# Fitting a minibinder to a phage tail assembly protein

The surface that the binder covers on this Morganellaceae phage tail assembly protein is part helix and part loop. It mixes charged, polar and hydrophobic side chains and runs into a stretch rich in serine and glycine at the end of the chain.

Target sequence: MEKTKVVQLSKPIESNDGKEVYTEIHLHEPALIEVEQFYDAQAKSPNSSLPAMRLLIALVSNIPESVLKKMAITDFNVCREYLLVFLSGNPDFSSGSD

Starting minibinder, 84 residues long: MSEKDQALKRGMRIAVWELKHRYPDPESQRRIERIVEEAQRIAREEGSLKAAEYLLKELVRLMGGEPEPEEIRELRQAVKEAAQ

A model of the two together, with the target as the first chain:
Amino acid sequence: MEKTKVVQLSKPIESNDGKEVYTEIHLHEPALIEVEQFYDAQAKSPNSSLPAMRLLIALVSNIPESVLKKMAITDFNVCREYLLVFLSGNPDFSSGSD
Amino acid sequence: MSEKDQALKRGMRIAVWELKHRYPDPESQRRIERIVEEAQRIAREEGSLKAAEYLLKELVRLMGGEPEPEEIRELRQAVKEAAQ
């Protein structure tokens, strides 16, 4: 289980003032408080977990949510996959050839 | 092959997680758990593509015609690309 992950972005994103350009996102394992904030946000969005997951990514990357909204969805899903490992109920679909 | 396999596994995990969130009632939770257990068996015995096809079909049936979340559409795309 990696304590940190670097996700290379397929499309760079820029800070709101244009002074920073992110070509990668550095994620760390969430602390308990960050997981609590995620579940609180998830409860407010019963039809989608996307807003709560965007918040969690912001908390563990130190990138503002408004900047993260610019991510390609495929990049977002790579981040989501990493973070889901730390949340309960993450099933494993390994084949017998793995 | 390995890239398509990773996309299928990622898509399955994300779709299951989202539907567990969307359908919190105990009956749906039990149904999702049974679907996941069967998909895990299929993945071990027949591979990720067969598992993803099964999982996709059963999760869509659970939704009962409700609008599909992005996570389901992403899984469908991964299945389509792997089945070429």

All structures and effects on binding described here come from a prediction model, not from laboratory measurement. Each round makes one mutation in the best design so far, beginning with the starting binder, which the model cannot place on the target with confidence.

## Binder helices 1 and 4

Round 1 tries D5S in helix 1, where the aspartate has no reliable contacts to describe. The variant is thought to leave the binder about as able to bind the target, and it is not kept. The serine touches and hydrogen bonds to target D98, apparently to little benefit.

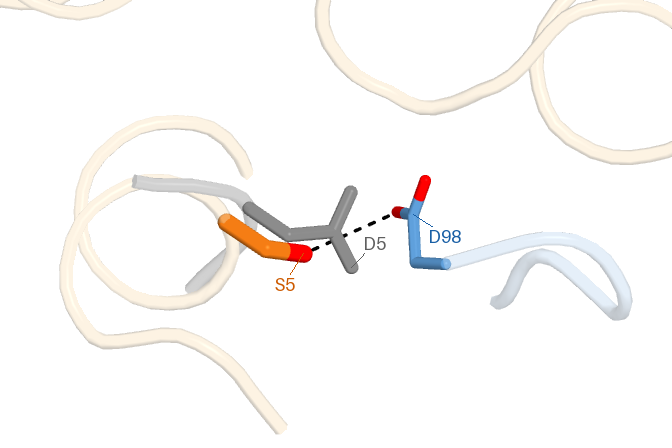
D5S beside target D98, with the old side chain gray, the new one orange and target residues blue. In every panel, a dashed line is a polar contact in that particular model; the description keeps to bonds found in a majority of the models.

Round 2 makes I14N, replacing a hydrophobic helix 1 residue of unknown contacts with a polar amide. In this variant, the predicted interaction with the target is weakened. The binder's placement stays uncertain, so contacts cannot explain the loss, although asparagine is generally a poor helix former.

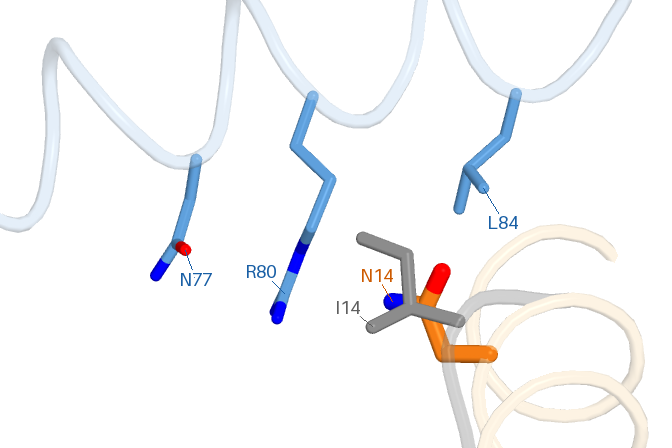
I14N with target N77, R80 and L84.

Round 3 removes a negative charge from helix 4 with E71Q, again with no known partners for the old residue. The modeled change appears to impair binding. No dependable complex emerges, but the two side chains are so similar in shape that the charge may be what matters.

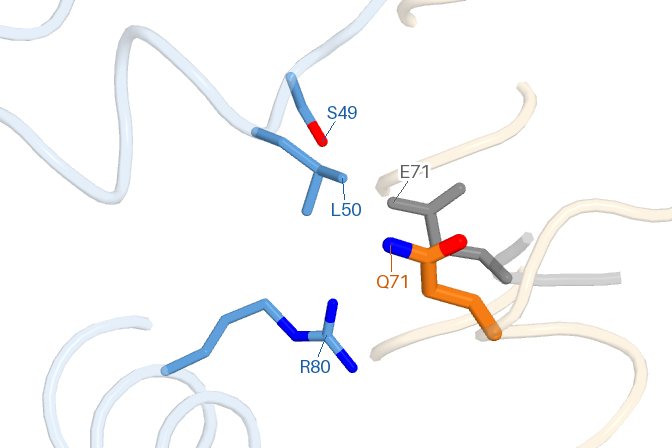
E71Q with target S49, L50 and R80.

Round 4 returns to the helix 1 isoleucine with I14E. As a variant of the best design so far, it is predicted to be a weaker binder. Its position on the target is unresolved. Glutamate suits helices well, so losing isoleucine's shape or hydrophobicity is a likelier explanation for both results here.

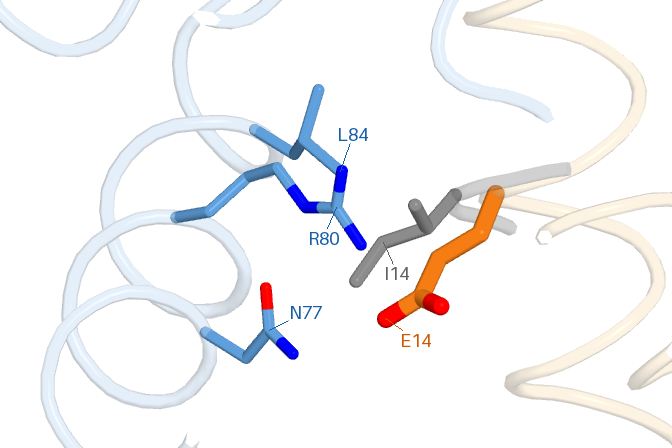
I14E with target N77, R80 and L84.

Round 5 makes E74L, trading a helix 4 glutamate of undefined contacts for a hydrophobic side chain. The prediction comes to a neutral change, and the glutamate stays. Leucine rests against target I73, a chemically sensible pairing that brings no clear gain.

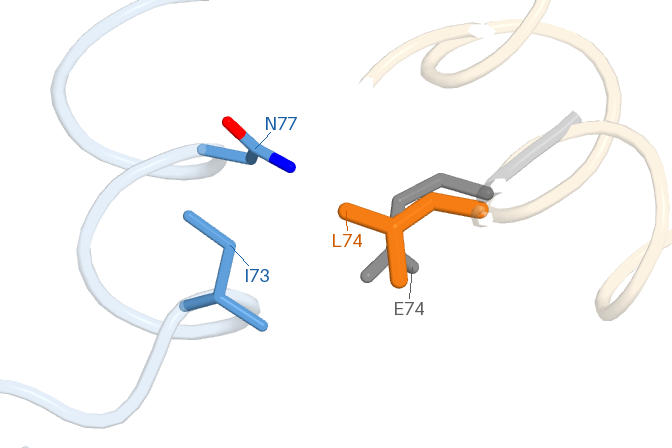
E74L with target I73 and N77.

## Along the target's C-terminal loop

Round 6 tries R13N, shortening and neutralizing a helix 1 arginine whose partners are not yet defined. The change leaves the binder's predicted affinity about the same and is not adopted. Asparagine lies against target N90 and F93, so merely reaching this loop seems insufficient.

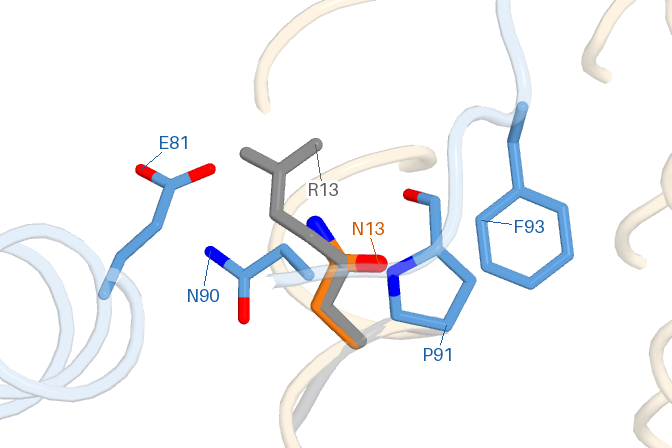
R13N with target E81, N90, P91 and F93.

Round 7 makes R44L in helix 2, replacing another arginine with no established contacts. This variant is thought to leave the binder better able to bind, and it becomes the best design so far. Leucine only grazes target S94, S95 and G96, which hardly explains the gain. Removing a long, charged side chain may let the loop settle nearby.

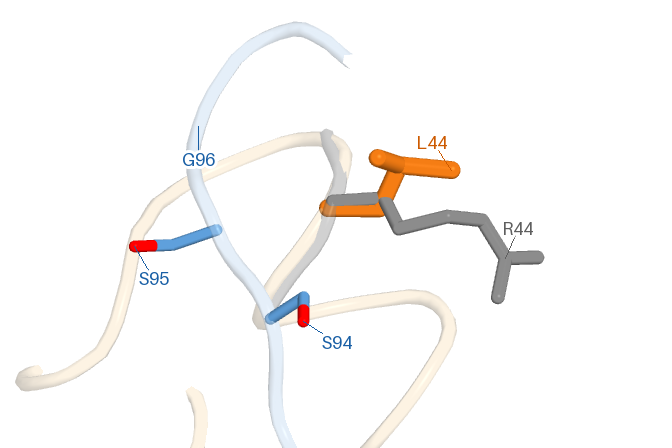
R44L with target S94, S95 and G96.

Round 8 adds K9H to the R44L design, in which this helix 1 lysine leans on target F93. In the variant, the computed interaction is preserved at about the same strength, and lysine is retained. Histidine still touches F93 and forms a hydrogen bond to its backbone, perhaps an even trade for lysine's reach and charge.

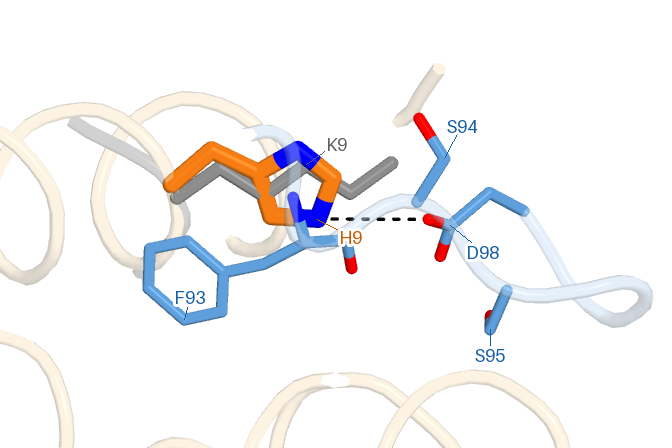
K9H with target F93, S94, S95 and D98.

Round 9 makes R13I. In the R44L design, the arginine forms salt bridges with target E81 and D92, hydrogen bonds to the backbone of P91 and touches F93. The modeled change appears to enhance binding greatly, and it is carried forward.

Isoleucine gives up those polar bonds and nestles against target N90, P91 and F93. Elsewhere, binder E74 gains a hydrogen bond to target N77, while binder V16 loses contact with target P91. A compact hydrophobic group probably fits the proline and phenylalanine rings better than a polar one. That agrees with the neutral result for asparagine, although it was tested without R44L.

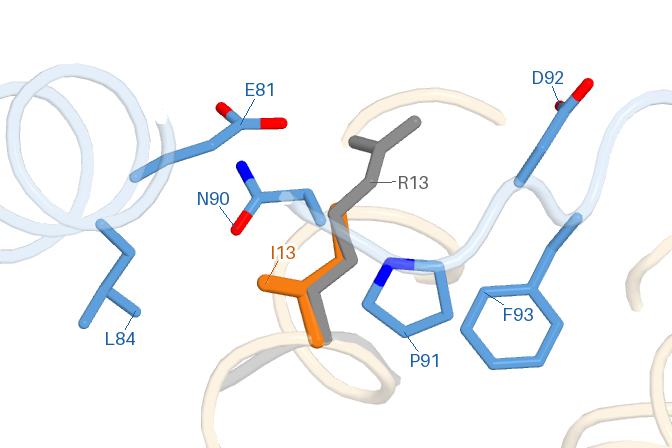
R13I with target E81, L84, N90, P91, D92 and F93.

Round 10 tries Q40E in helix 2, where glutamine hydrogen bonds to the backbone of target D92 and touches F93. As a variant of the best design so far, Q40E is expected to be a weaker binder. Glutamate keeps both contacts and adds one with target P91, so the likely cost is a negative charge placed near the acidic D92.

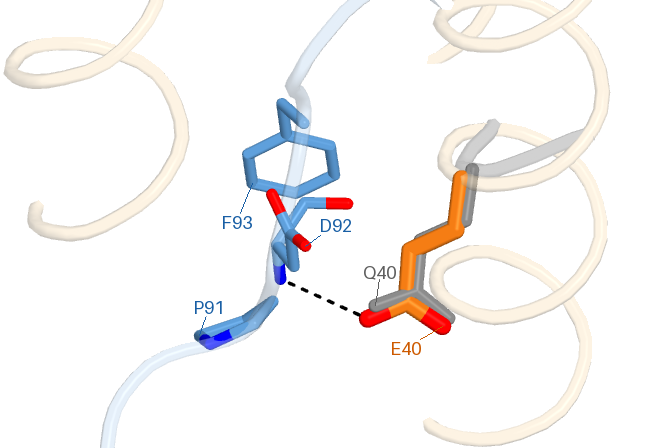
Q40E with target P91, D92 and F93.

Round 11 makes M12W, putting a large aromatic ring where a helix 1 methionine lies against target F93. The predicted outcome is a large setback. The model can no longer place the binder reliably, possibly because rigid tryptophan crowds the space that flexible methionine leaves for the target's ring.

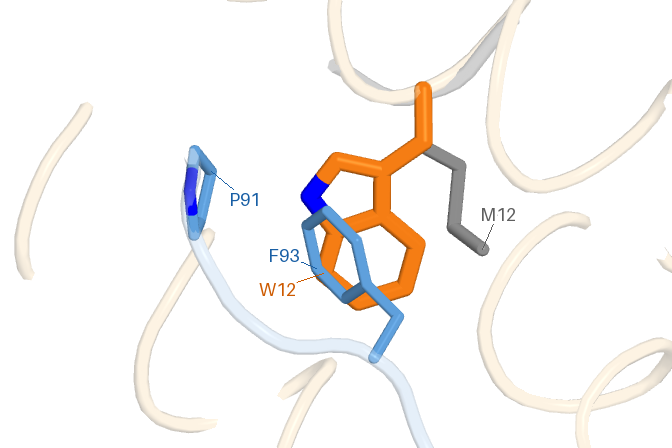
M12W laid onto the earlier design's pose, with target P91 and F93.

## The target's helical face and the adjoining loop

Round 12 makes W17A in helix 1, where tryptophan contacts target F38 and L84. The change increases the binder's predicted affinity and joins R44L and R13I in the best design so far.

Alanine keeps only the contact with target L84, but neighboring binder E18 now meets target S49 and forms a salt bridge with target R80. The bulky ring may have kept this part of the helix from seating closely, a reason to look at a residue's neighbors when judging a mutation.

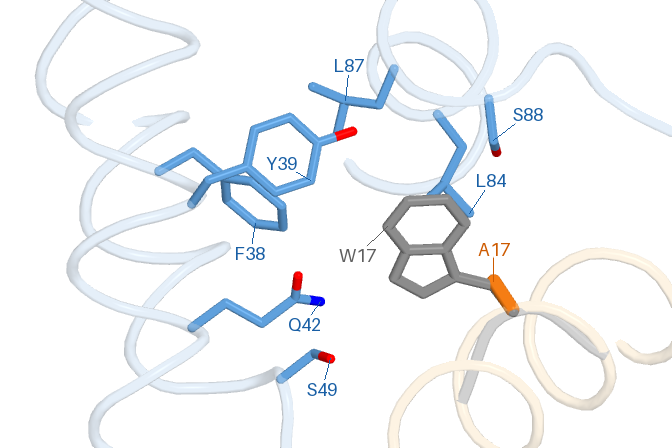
W17A with target F38, Y39, Q42, S49, L84, L87 and S88.

Round 13 tries I14L, moving the branch point of a side chain that now sits against target N77 and R80. The variant is thought to leave the binder far less able to bind. No trustworthy arrangement remains to inspect. Since leucine fares poorly along with asparagine and glutamate, the position seems to need isoleucine's particular shape, and hydrophobicity alone is not enough.

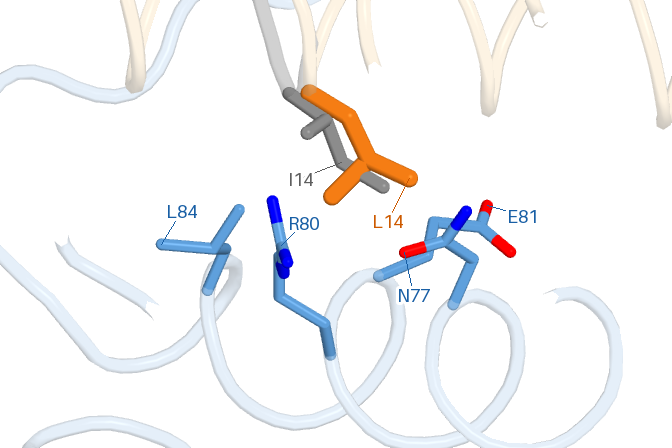
I14L with target N77, R80, E81 and L84.

Round 14 makes E71Y in helix 4, whose glutamate now rests against target R80 and forms a salt bridge with it. In this variant, the modeled interaction is greatly weakened. The binding geometry becomes uncertain. Tyrosine can stack on arginine, but it cannot supply the opposite charge that this site probably needs.

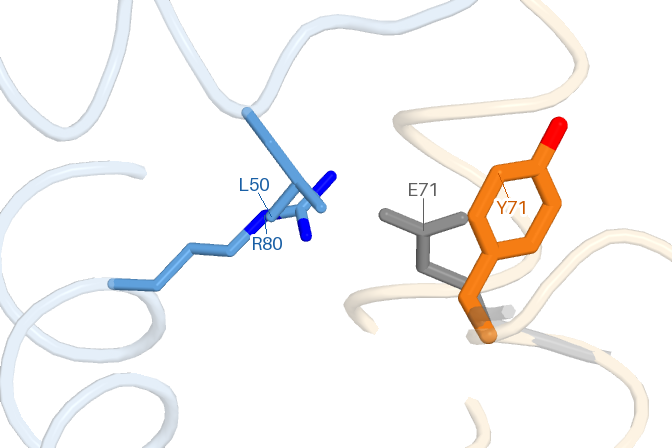
E71Y laid onto the earlier design's pose, with target L50 and R80.

Round 15 repeats M12W, now with W17A present and the methionine still touching target F93. The modeled change appears to impair binding severely. The binder again loses its defined placement, which suggests that trimming binder position 17 makes no room for tryptophan at position 12.

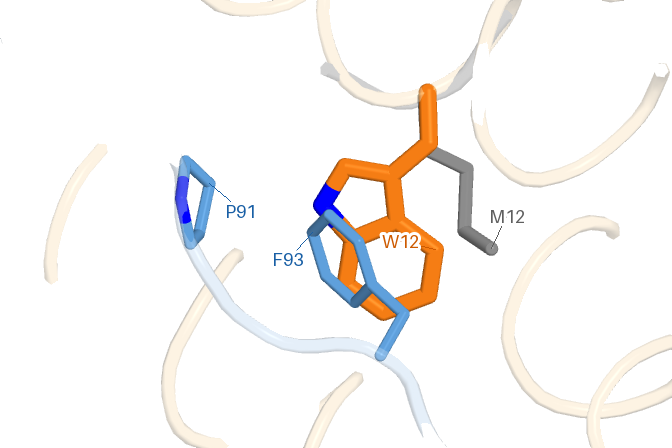
M12W laid onto the earlier design's pose, with target P91 and F93.

Round 16 makes E71G, removing the side chain that pairs with target R80. As a variant of the best design so far, it is predicted to be a much weaker binder. There is no reliable complex to examine. Glycine may loosen helix 4, but what it shares with glutamine and tyrosine is the missing negative charge, the simplest explanation for all three results.

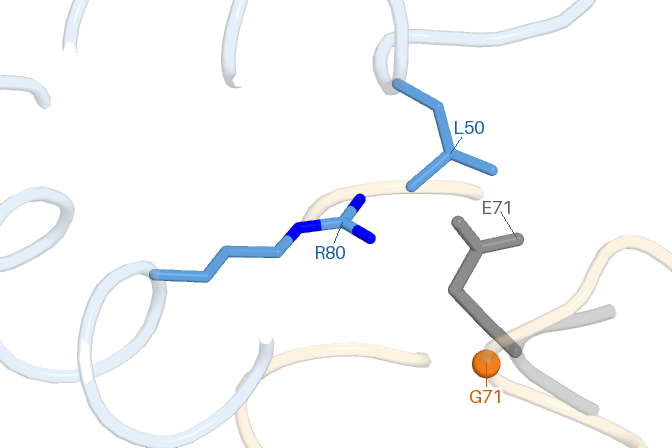
E71G laid onto the earlier design's pose, with target L50 and R80.

## The interface as a whole

The best design overall carries R13I, W17A and R44L. It is predicted to bind far better than the starting design, and its interface is modeled with confidence.

Final sequence: MSEKDQALKRGMIIAVAELKHRYPDPESQRRIERIVEEAQRIALEEGSLKAAEYLLKELVRLMGGEPEPEEIRELRQAVKEAAQ

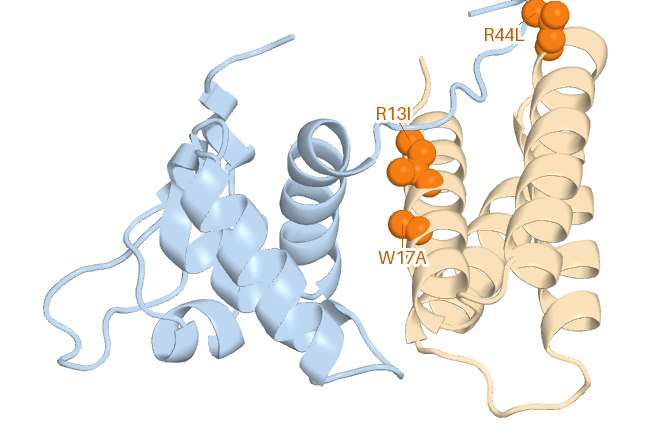
The whole final complex, with the target pale blue, the binder pale orange and side chains that differ from the start as orange spheres.

At the target's C-terminal loop, the predictions favor a snug, largely hydrophobic cradle for F93, built from binder K9, M12, I13, V36, A39, Q40 and A43. They prefer isoleucine at 13, methionine at 12 and neutral glutamine at 40. At the edge, leucine is favored over arginine at binder position 44, whose backbone hydrogen bonds to that of target G96 in the final model.

On the helical face, they favor binder I14 against target N77 and R80, a small residue at binder position 17 over target L84, and glutamate at binder position 71, which joins binder E18 in pairing with target R80. Binder R10 forms a salt bridge with target E81, and binder H21 hydrogen bonds to the backbone of target S45 and P46, although binder positions 10, 18 and 21 are untested by mutation.

The predictions argue against tryptophan at binder positions 12 and 17, a negative charge at 40, loss of the charge at 71, and even a change as conservative as leucine at 14.